# Side-chain changes in a minibinder against a putative endoribonuclease L-PSP

The target is a putative endoribonuclease L-PSP from Lactobacillales.

Target sequence: MTNKMINSAQAPATVGPYSHSVLAGNTLYISGQLGLDPQSGEMKTTVEEQAKQAFINLGSILKEVEMTYDNVVKTTVFLQHMSDFSKINEIYGNYFSEVLPARSCVEVAKLPKDGLFEIEAVAVKG

Starting binder sequence: MSEELMEELDDIAQIYNRVGARLYLRYIAGIDDKEPYKLAYRLNKEIAELQHLVRKGKEKEALKQIRKVERMRRKLVKKLKRKYPKIARRNGLR

Structure prediction before any mutation:
Amino acid sequence: MTNKMINSAQAPATVGPYSHSVLAGNTLYISGQLGLDPQSGEMKTTVEEQAKQAFINLGSILKEVEMTYDNVVKTTVFLQHMSDFSKINEIYGNYFSEVLPARSCVEVAKLPKDGLFEIEAVAVKG
Amino acid sequence: MSEELMEELDDIAQIYNRVGARLYLRYIAGIDDKEPYKLAYRLNKEIAELQHLVRKGKEKEALKQIRKVERMRRKLVKKLKRKYPKIARRNGLR
């Protein structure tokens, strides 16, 4: 059994000792996605913009293995400020409309590149 | 054949992810200009595109992409060997 590195040219480049995702059997483990613009690598400004971009980046990675947001079974949402929770719920809900993934949401001391929002996910084919 | 090529690409991606991380750290520490890091960033995106093309079985496009990736890789390695030989040696760059 061999785990496969799955990277997307449509998500921000990996710069560090990690992949965008790893496919193990039919399960895709996806690195936390920040609100980084894929072309420039620059962080979007507002938490709303960062969340939308992070979901776009997540979607690009899912597409590499013929998956969609409907394949996501677990998410972890990292917020710089829990006061953004209501805004984030509205945006988040736009992507997961059928079977909602299991979720944790936590406030963190700091995110990479001074981000306001990060999401990691686990997706399953089938 | 395509599995063997994909394994080689995954190895190359890991090497240049580490090179990119090192160049990023040097850039933010003020040791290097941004340009070596930017070259590594672009190279890593093109490697990801090549991984995509090989995975999808797009042989003609993949052969063209190999040439692009190799050209960009050589440019980065030449710069590293001239200006930062320790980085080149530590990562076995040729």

All structures here are computed, and every outcome is an assessment of the modelled interface rather than a measurement.

## The target's A9–P17 loop and the helices facing it

The first trial makes the change K45E in binder helix 2, where the lysine lies against target A13 and hydrogen bonds to the backbone of target A9, A11 and P38. The variant ranks worse than its parent, the best design so far, and is discarded. It cannot be placed reliably on the target, so its contacts are unknown. A likely explanation is that lysine donates hydrogen bonds to backbone carbonyls, whereas a negatively charged glutamate cannot.

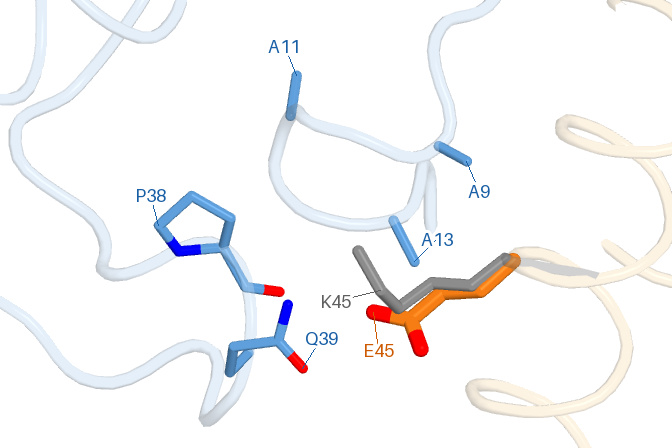
K45E laid onto the parent's pose beside target A9, A11, A13, P38 and Q39, with the old side chain gray, the new one orange and target residues blue. Each close-up shows one of several predicted models, with close polar atoms joined by dashes; the discussion ignores those that don't recur across predictions.

V19K replaces a helix 1 valine that makes no consistent contact with the target. This design is predicted to bind more tightly and becomes the parent. The lysine does not engage the target either, but contacts shift elsewhere: binder D10 gains a salt bridge to target K4, binder Q14 bonds to the backbone of target M5, and binder N17 settles against that methionine. Hydrogen bonds are lost from binder N17 to target T14 and Y18, and from binder Q51 to target N7. The benefit appears indirect, perhaps a small adjustment in how the helix sits.

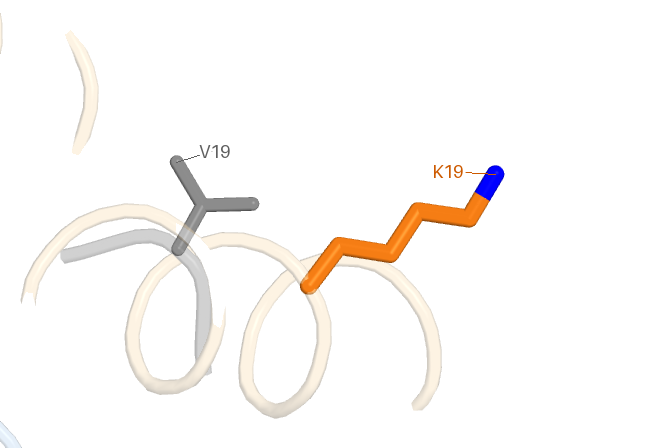
V19K, with the old binder laid onto the new pose and no target residue near enough to draw.

Binder A21, also in helix 1, grazes target G16 and P17, and A21F exchanges its methyl group for an aromatic side chain. The change is predicted to be deleterious and is not kept. The phenylalanine rests on target P17, but binder L25 loses its own contact with that proline. The ring may simply displace packing that was already useful.

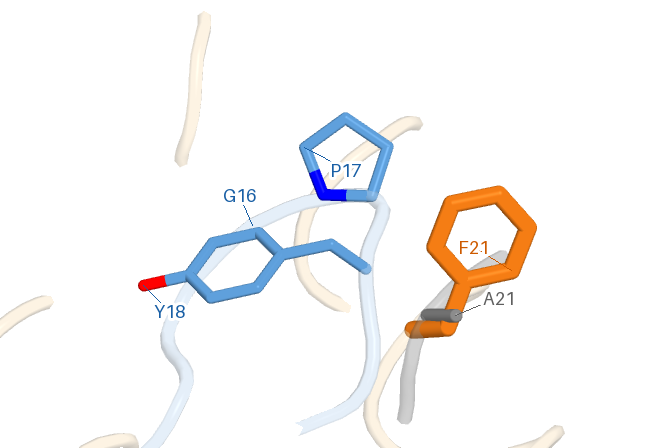
A21F beside target G16, P17 and Y18.

D10W/E49H alters both helices. Binder D10 holds the salt bridge to target K4, while binder E49 only brushes target A9. Predicted binding is weaker, and the parent stands. The tryptophan lies against target K4 and I6, and the histidine remains as marginal as the glutamate. Trading a charge pair for nonpolar contact is a plausible cost, although the trial does not separate the two changes.

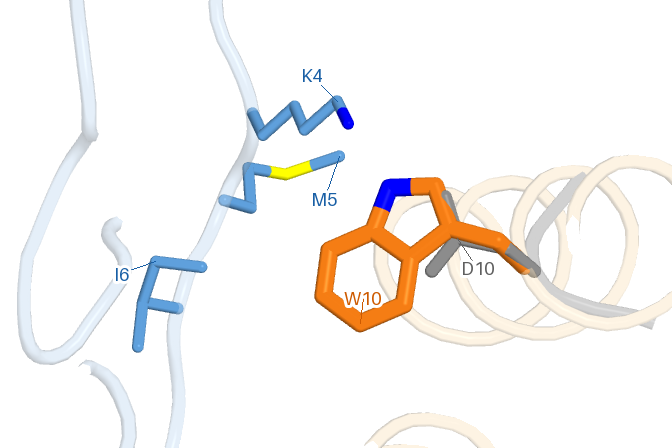
D10W with target K4, M5 and I6.

Y24V/A48L shrinks one binder side chain and enlarges another. The tyrosine covers target V15, G16 and P17, and the alanine fits against target N7, S8 and A9. The pair ranks far worse and is dropped. No dependable model of this complex emerges. Valine probably cannot span the surface that the ring covers, and leucine may crowd a close approach between helix and loop, but either or both could be responsible.

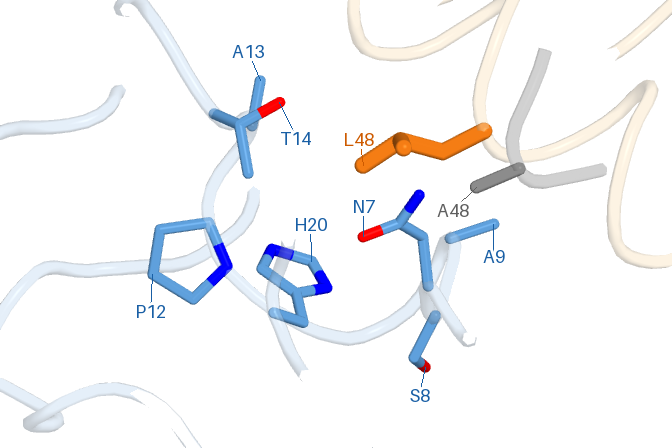
A48L among target N7, S8, A9, P12, A13, T14 and H20.

## The edge around target E64

Binder H52, late in helix 2, leans on target E64 and hydrogen bonds to it. Changing it to glutamine, H52Q, is predicted to be neutral, so the histidine stays. The glutamine bonds to target Q10 instead, and binder R18 comes to rest on target M5. One polar interaction seems to substitute for another of similar worth.

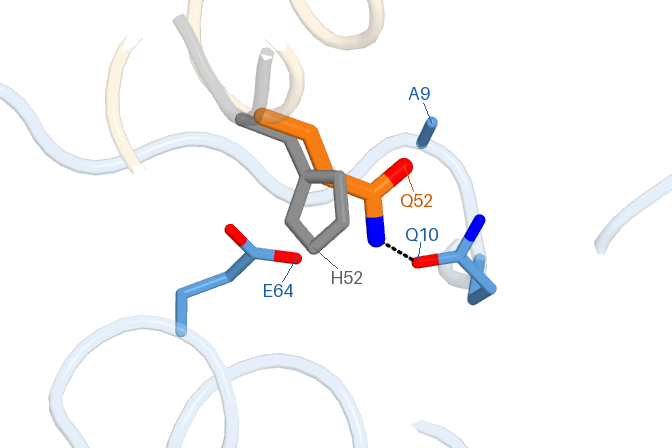
H52Q near target A9, Q10 and E64.

One helical turn along, R55K replaces a binder arginine that lies against target E64 and forms a salt bridge with it. The ranking is essentially unchanged, and the parent is retained. The lysine makes only glancing contact with target E64 and V65. This suggests that the precise salt bridge contributes little, or that a nearby positive charge is sufficient.

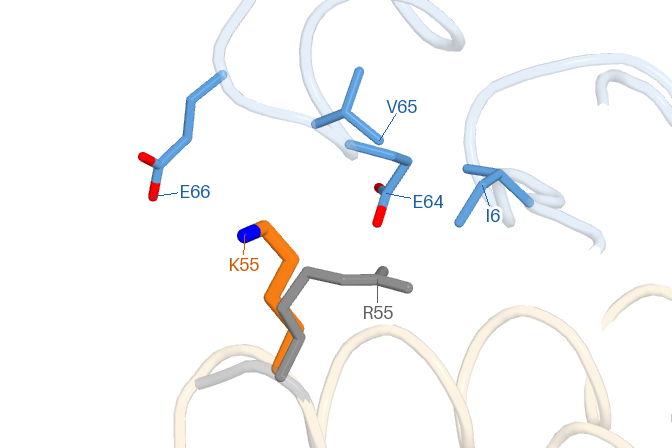
R55K with target I6, E64, V65 and E66.

## The surface at target M5 and N7

N17L changes a helix 1 asparagine that touches target M5 and hydrogen bonds to target N7. The variant ranks better and is carried forward, so the parent now contains V19K/N17L. Leucine gives up the hydrogen bond and fits against both target residues. A nonpolar side chain of similar size probably suits the neighbouring methionine, and it avoids the cost of stripping water from an amide.

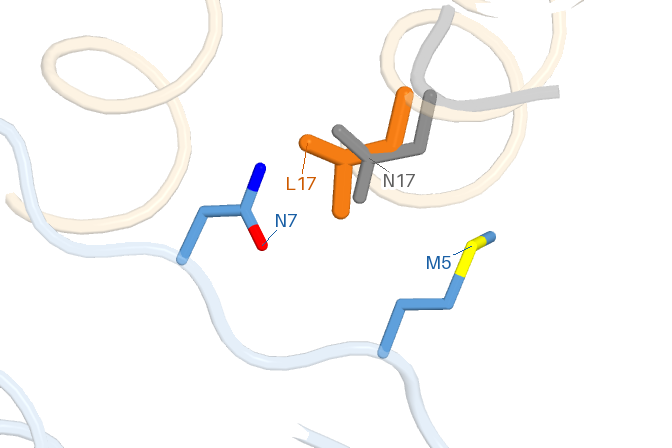
N17L beside target M5 and N7.

## The binder's outer helices and the target's V15–P17 segment

A62S adds a hydroxyl in binder helix 3, at a position with no regular target contact. Predicted binding is about the same, and the change is not adopted. The serine likewise stays out of the interface, which fits the lack of effect.

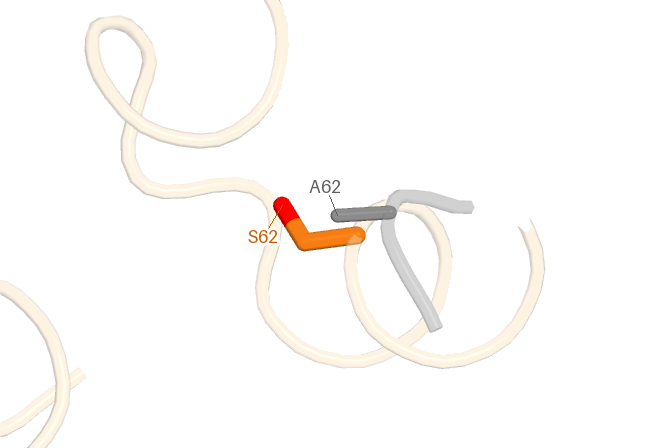
A62S, with no target residue close enough to show.

In L25P/E49R, the binder leucine being replaced rests on target P17, and the glutamate skims target A9. The combination ranks level with the parent and is left behind. The proline has no lasting target contact, while the arginine lies against target A9. Binder R18 gains contact with target M5, but binder Y24 and H52 lose their packing against target P17 and E64, respectively. Gains and losses may cancel, so the trial does not establish that proline, usually disruptive in a helix, is harmless alone.

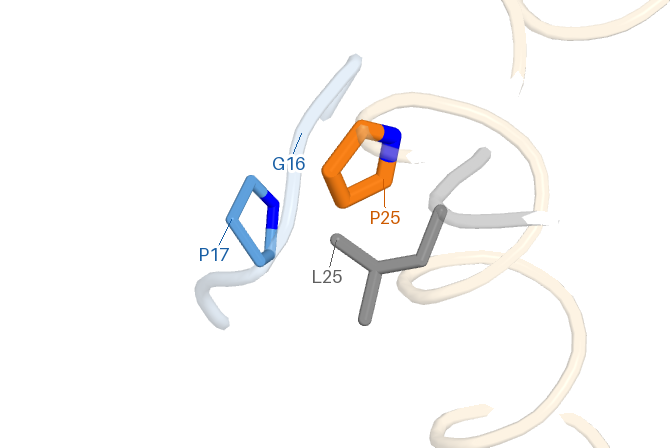
L25P next to target G16 and P17.

Y24I/H52F replaces the binder tyrosine spanning target V15 to P17 and the binder histidine bonded to target E64. This variant is predicted to bind far more weakly and is rejected. Isoleucine reaches only target V15, and phenylalanine, with no side-chain hydrogen bond donor, scarcely meets target E64. Both designs lacking binder Y24 thus suffer heavily, which suggests that a flat ring suits the glycine–proline surface. Each carries a second change, however, so the tyrosine's role remains an inference.

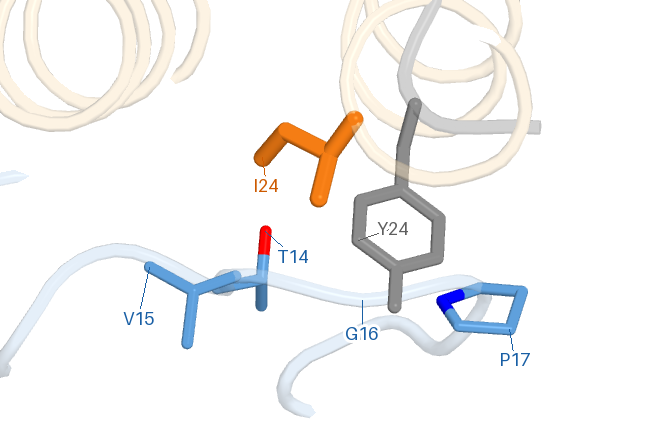
Y24I with target T14, V15, G16 and P17.

A88K introduces a charge in binder helix 4, where the alanine has no persistent target partner. The predicted effect is neutral, leaving the parent as it is. The lysine finds no partner either, and a new hydrogen bond from binder R55 to the backbone of target N7 brings no evident advantage.

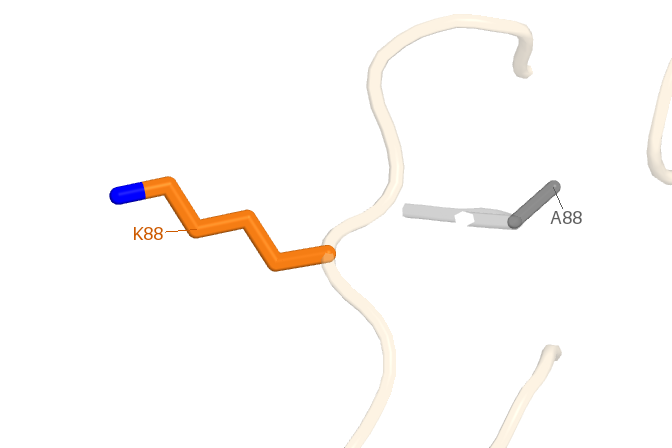
A88K, with the old binder laid onto the new pose and no target residue within drawing range.

Binder A40, in helix 2, lightly touches target V15. The change A40S ranks worse and is not retained. Serine keeps the same faint contact, and binder R18 gains one with target M5, so the contacts do not explain the result. One possibility is that a hydroxyl is poorly accommodated beside the nonpolar valine.

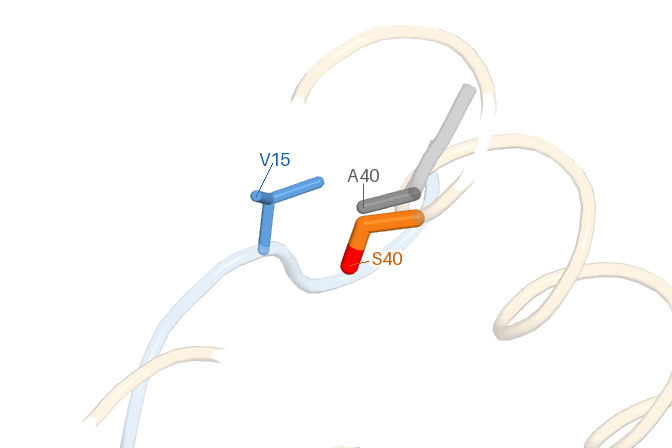
A40S beside target V15.

## The target's K4–I6 strand and its surroundings

R55W returns to the binder arginine, which in the current parent lies against target E64 and bonds to its backbone. The model predicts weaker binding, so arginine is kept. Tryptophan settles on target I6 and V65, while binder D10 and Q51 gain packing against target K4 and I6, respectively. Since lysine is tolerated here, a flexible, positive side chain probably suits the acidic neighbourhood of target E64 better than a bulky neutral ring.

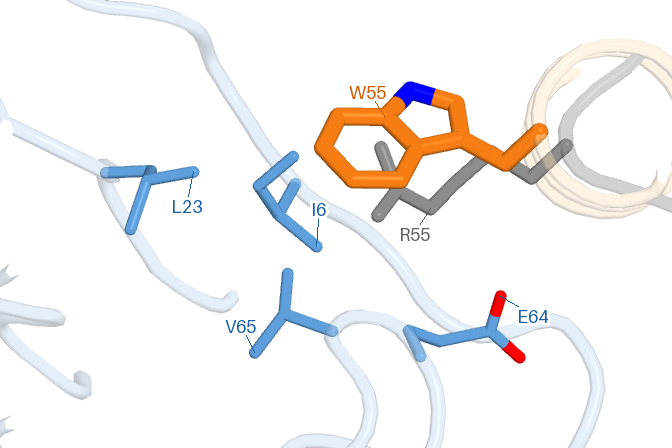
R55W among target I6, L23, E64 and V65.

L17F/R18M changes adjacent binder residues: the leucine fitted against target M5 and N7, and an arginine at the fringe of target M5. Together they are predicted to be deleterious, and neither is carried forward. Phenylalanine keeps the leucine's partners and extends to target Y18 and S19, and the new methionine meets target M5. Binder Q51 and R55 also gain hydrogen bonds to target N7. These added contacts do not account for the decline, which could reflect crowding by the ring or loss of the arginine's charge.

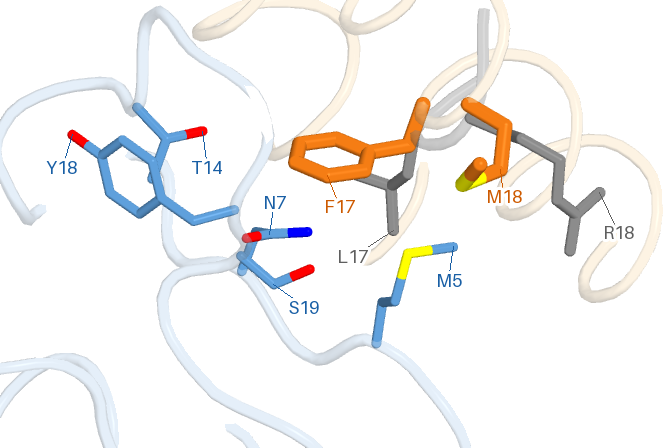
L17F/R18M with target M5, N7, T14, Y18 and S19.

D10N removes the charge from the binder aspartate paired with target K4 while nearly preserving its shape. It ranks worse, and the aspartate remains. The asparagine holds no stable contact with the target. This single change points to the salt bridge as the useful feature of the position, in agreement with the earlier result for D10W/E49H.

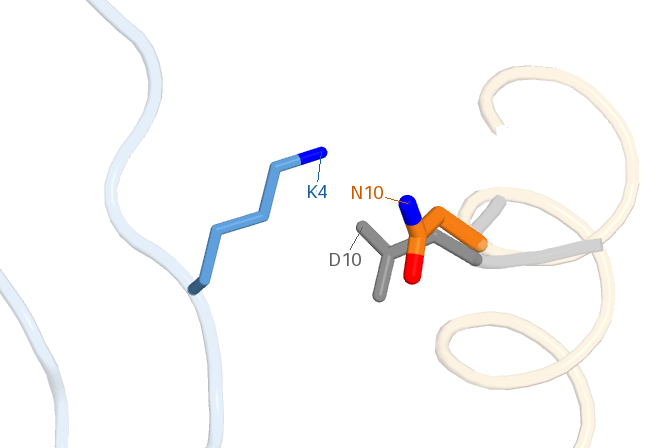
D10N beside target K4.

L17I moves the branch point of the binder side chain that contacts target M5 and N7. There is no appreciable difference in predicted binding, and leucine stays. Isoleucine retains target M5 but not N7, while binder R18 also closes on target M5. Across the variants tried, a medium-sized aliphatic residue appears to serve here, with some freedom in its shape.

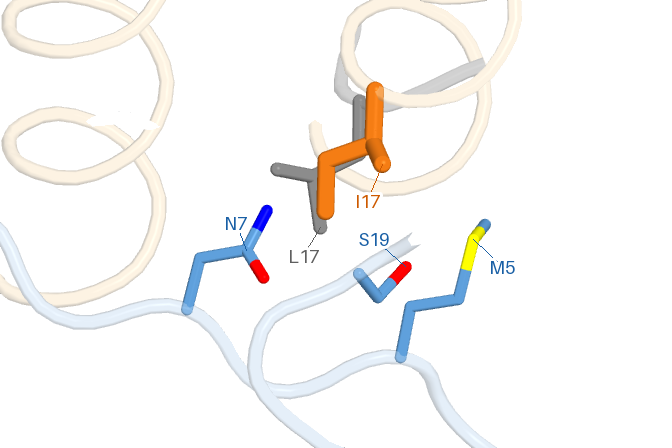
L17I with target M5, N7 and S19.

## Target Q10 and E64, and binder positions outside the interface

I15E/H52Q combines a change at a helix 1 isoleucine that has no steady partner on the target with one at the histidine that rests on and bonds to target E64. The pair is predicted to be beneficial and gives the new parent. Binder E15 stays clear of the target, whereas binder Q52 now hydrogen bonds to both target Q10 and E64. Because H52Q alone is neutral in an earlier parent, it cannot take sole credit. The gain may come from the glutamate, from the bridging amide in this background, or from their combination.

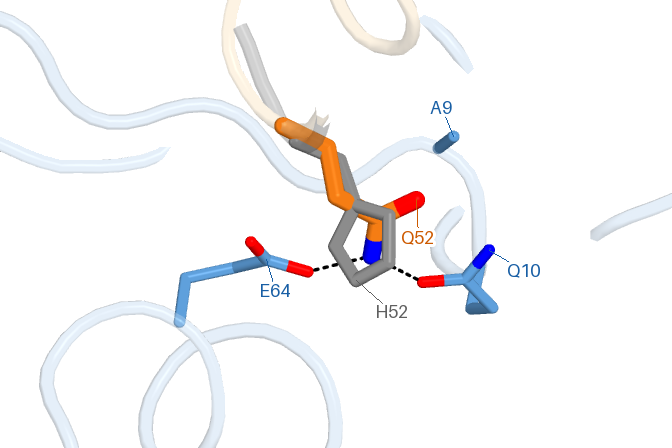
H52Q, from the I15E/H52Q variant, with target A9, Q10 and E64.

A88K is then applied to this parent, in which the helix 4 alanine still lies outside the interface. It ranks far worse and is discarded. The lysine again forms no regular target contact; binder A21 gains packing against target P17, and binder L17 loses it against target N7. These small shifts do not readily explain so large a decline. The same change is neutral before I15E/H52Q, so its predicted effect seems to depend on the rest of the sequence.

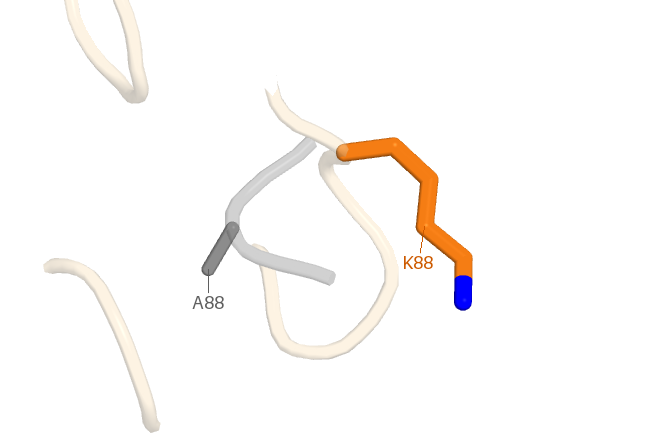
A88K in the I15E/H52Q background, with the old binder laid onto the new pose and no target residue near enough to draw.

## The interface as a whole

The best design carries I15E/N17L/V19K/H52Q. It ranks far better than the starting binder, and its interface is predicted with confidence.

Final binder sequence: MSEELMEELDDIAQEYLRKGARLYLRYIAGIDDKEPYKLAYRLNKEIAELQQLVRKGKEKEALKQIRKVERMRRKLVKKLKRKYPKIARRNGLR

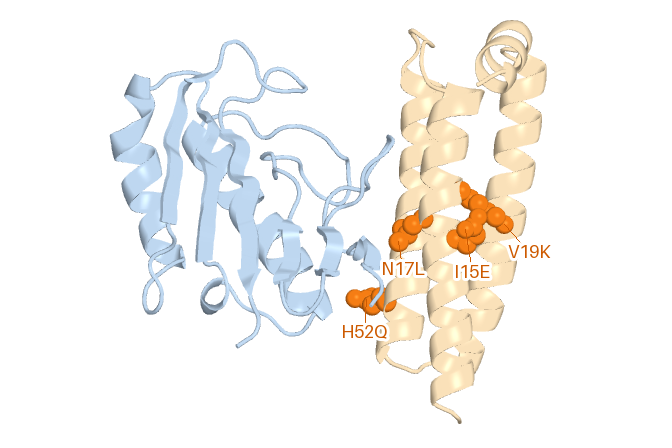
The final complex, with the target pale blue, the binder pale orange and the side chains that differ from the start as orange spheres.

Along the target's K4–N7 stretch, the predictions favor a negative charge at binder position 10, which joins binder D11 in pairing with target K4, and a medium aliphatic residue, leucine or isoleucine, at position 17 against target M5. Binder Q14 and Q51 add hydrogen bonds to the target backbone, though neither is varied.

Across the target's central loop, they favor lysine at binder position 45 as a donor to the backbone, and alanine at positions 21 and 40. Paired changes also support keeping binder Y24 over target V15–P17 and a small residue at binder position 48. Binder Y37, Y41 and N44 contact this loop as well but remain untested. Near target E64, the preference is for a hydrogen-bonding residue, glutamine or histidine, at binder position 52 and for arginine or lysine at 55.

The predictions argue against neutralizing binder position 10, reversing the charge at 45, adding a hydroxyl at 40, or placing large rings at 21 and 55, even where these create new contacts. Outside the interface, they favor binder K19 and, together with Q52, E15, and in that setting they favor alanine over lysine at position 88.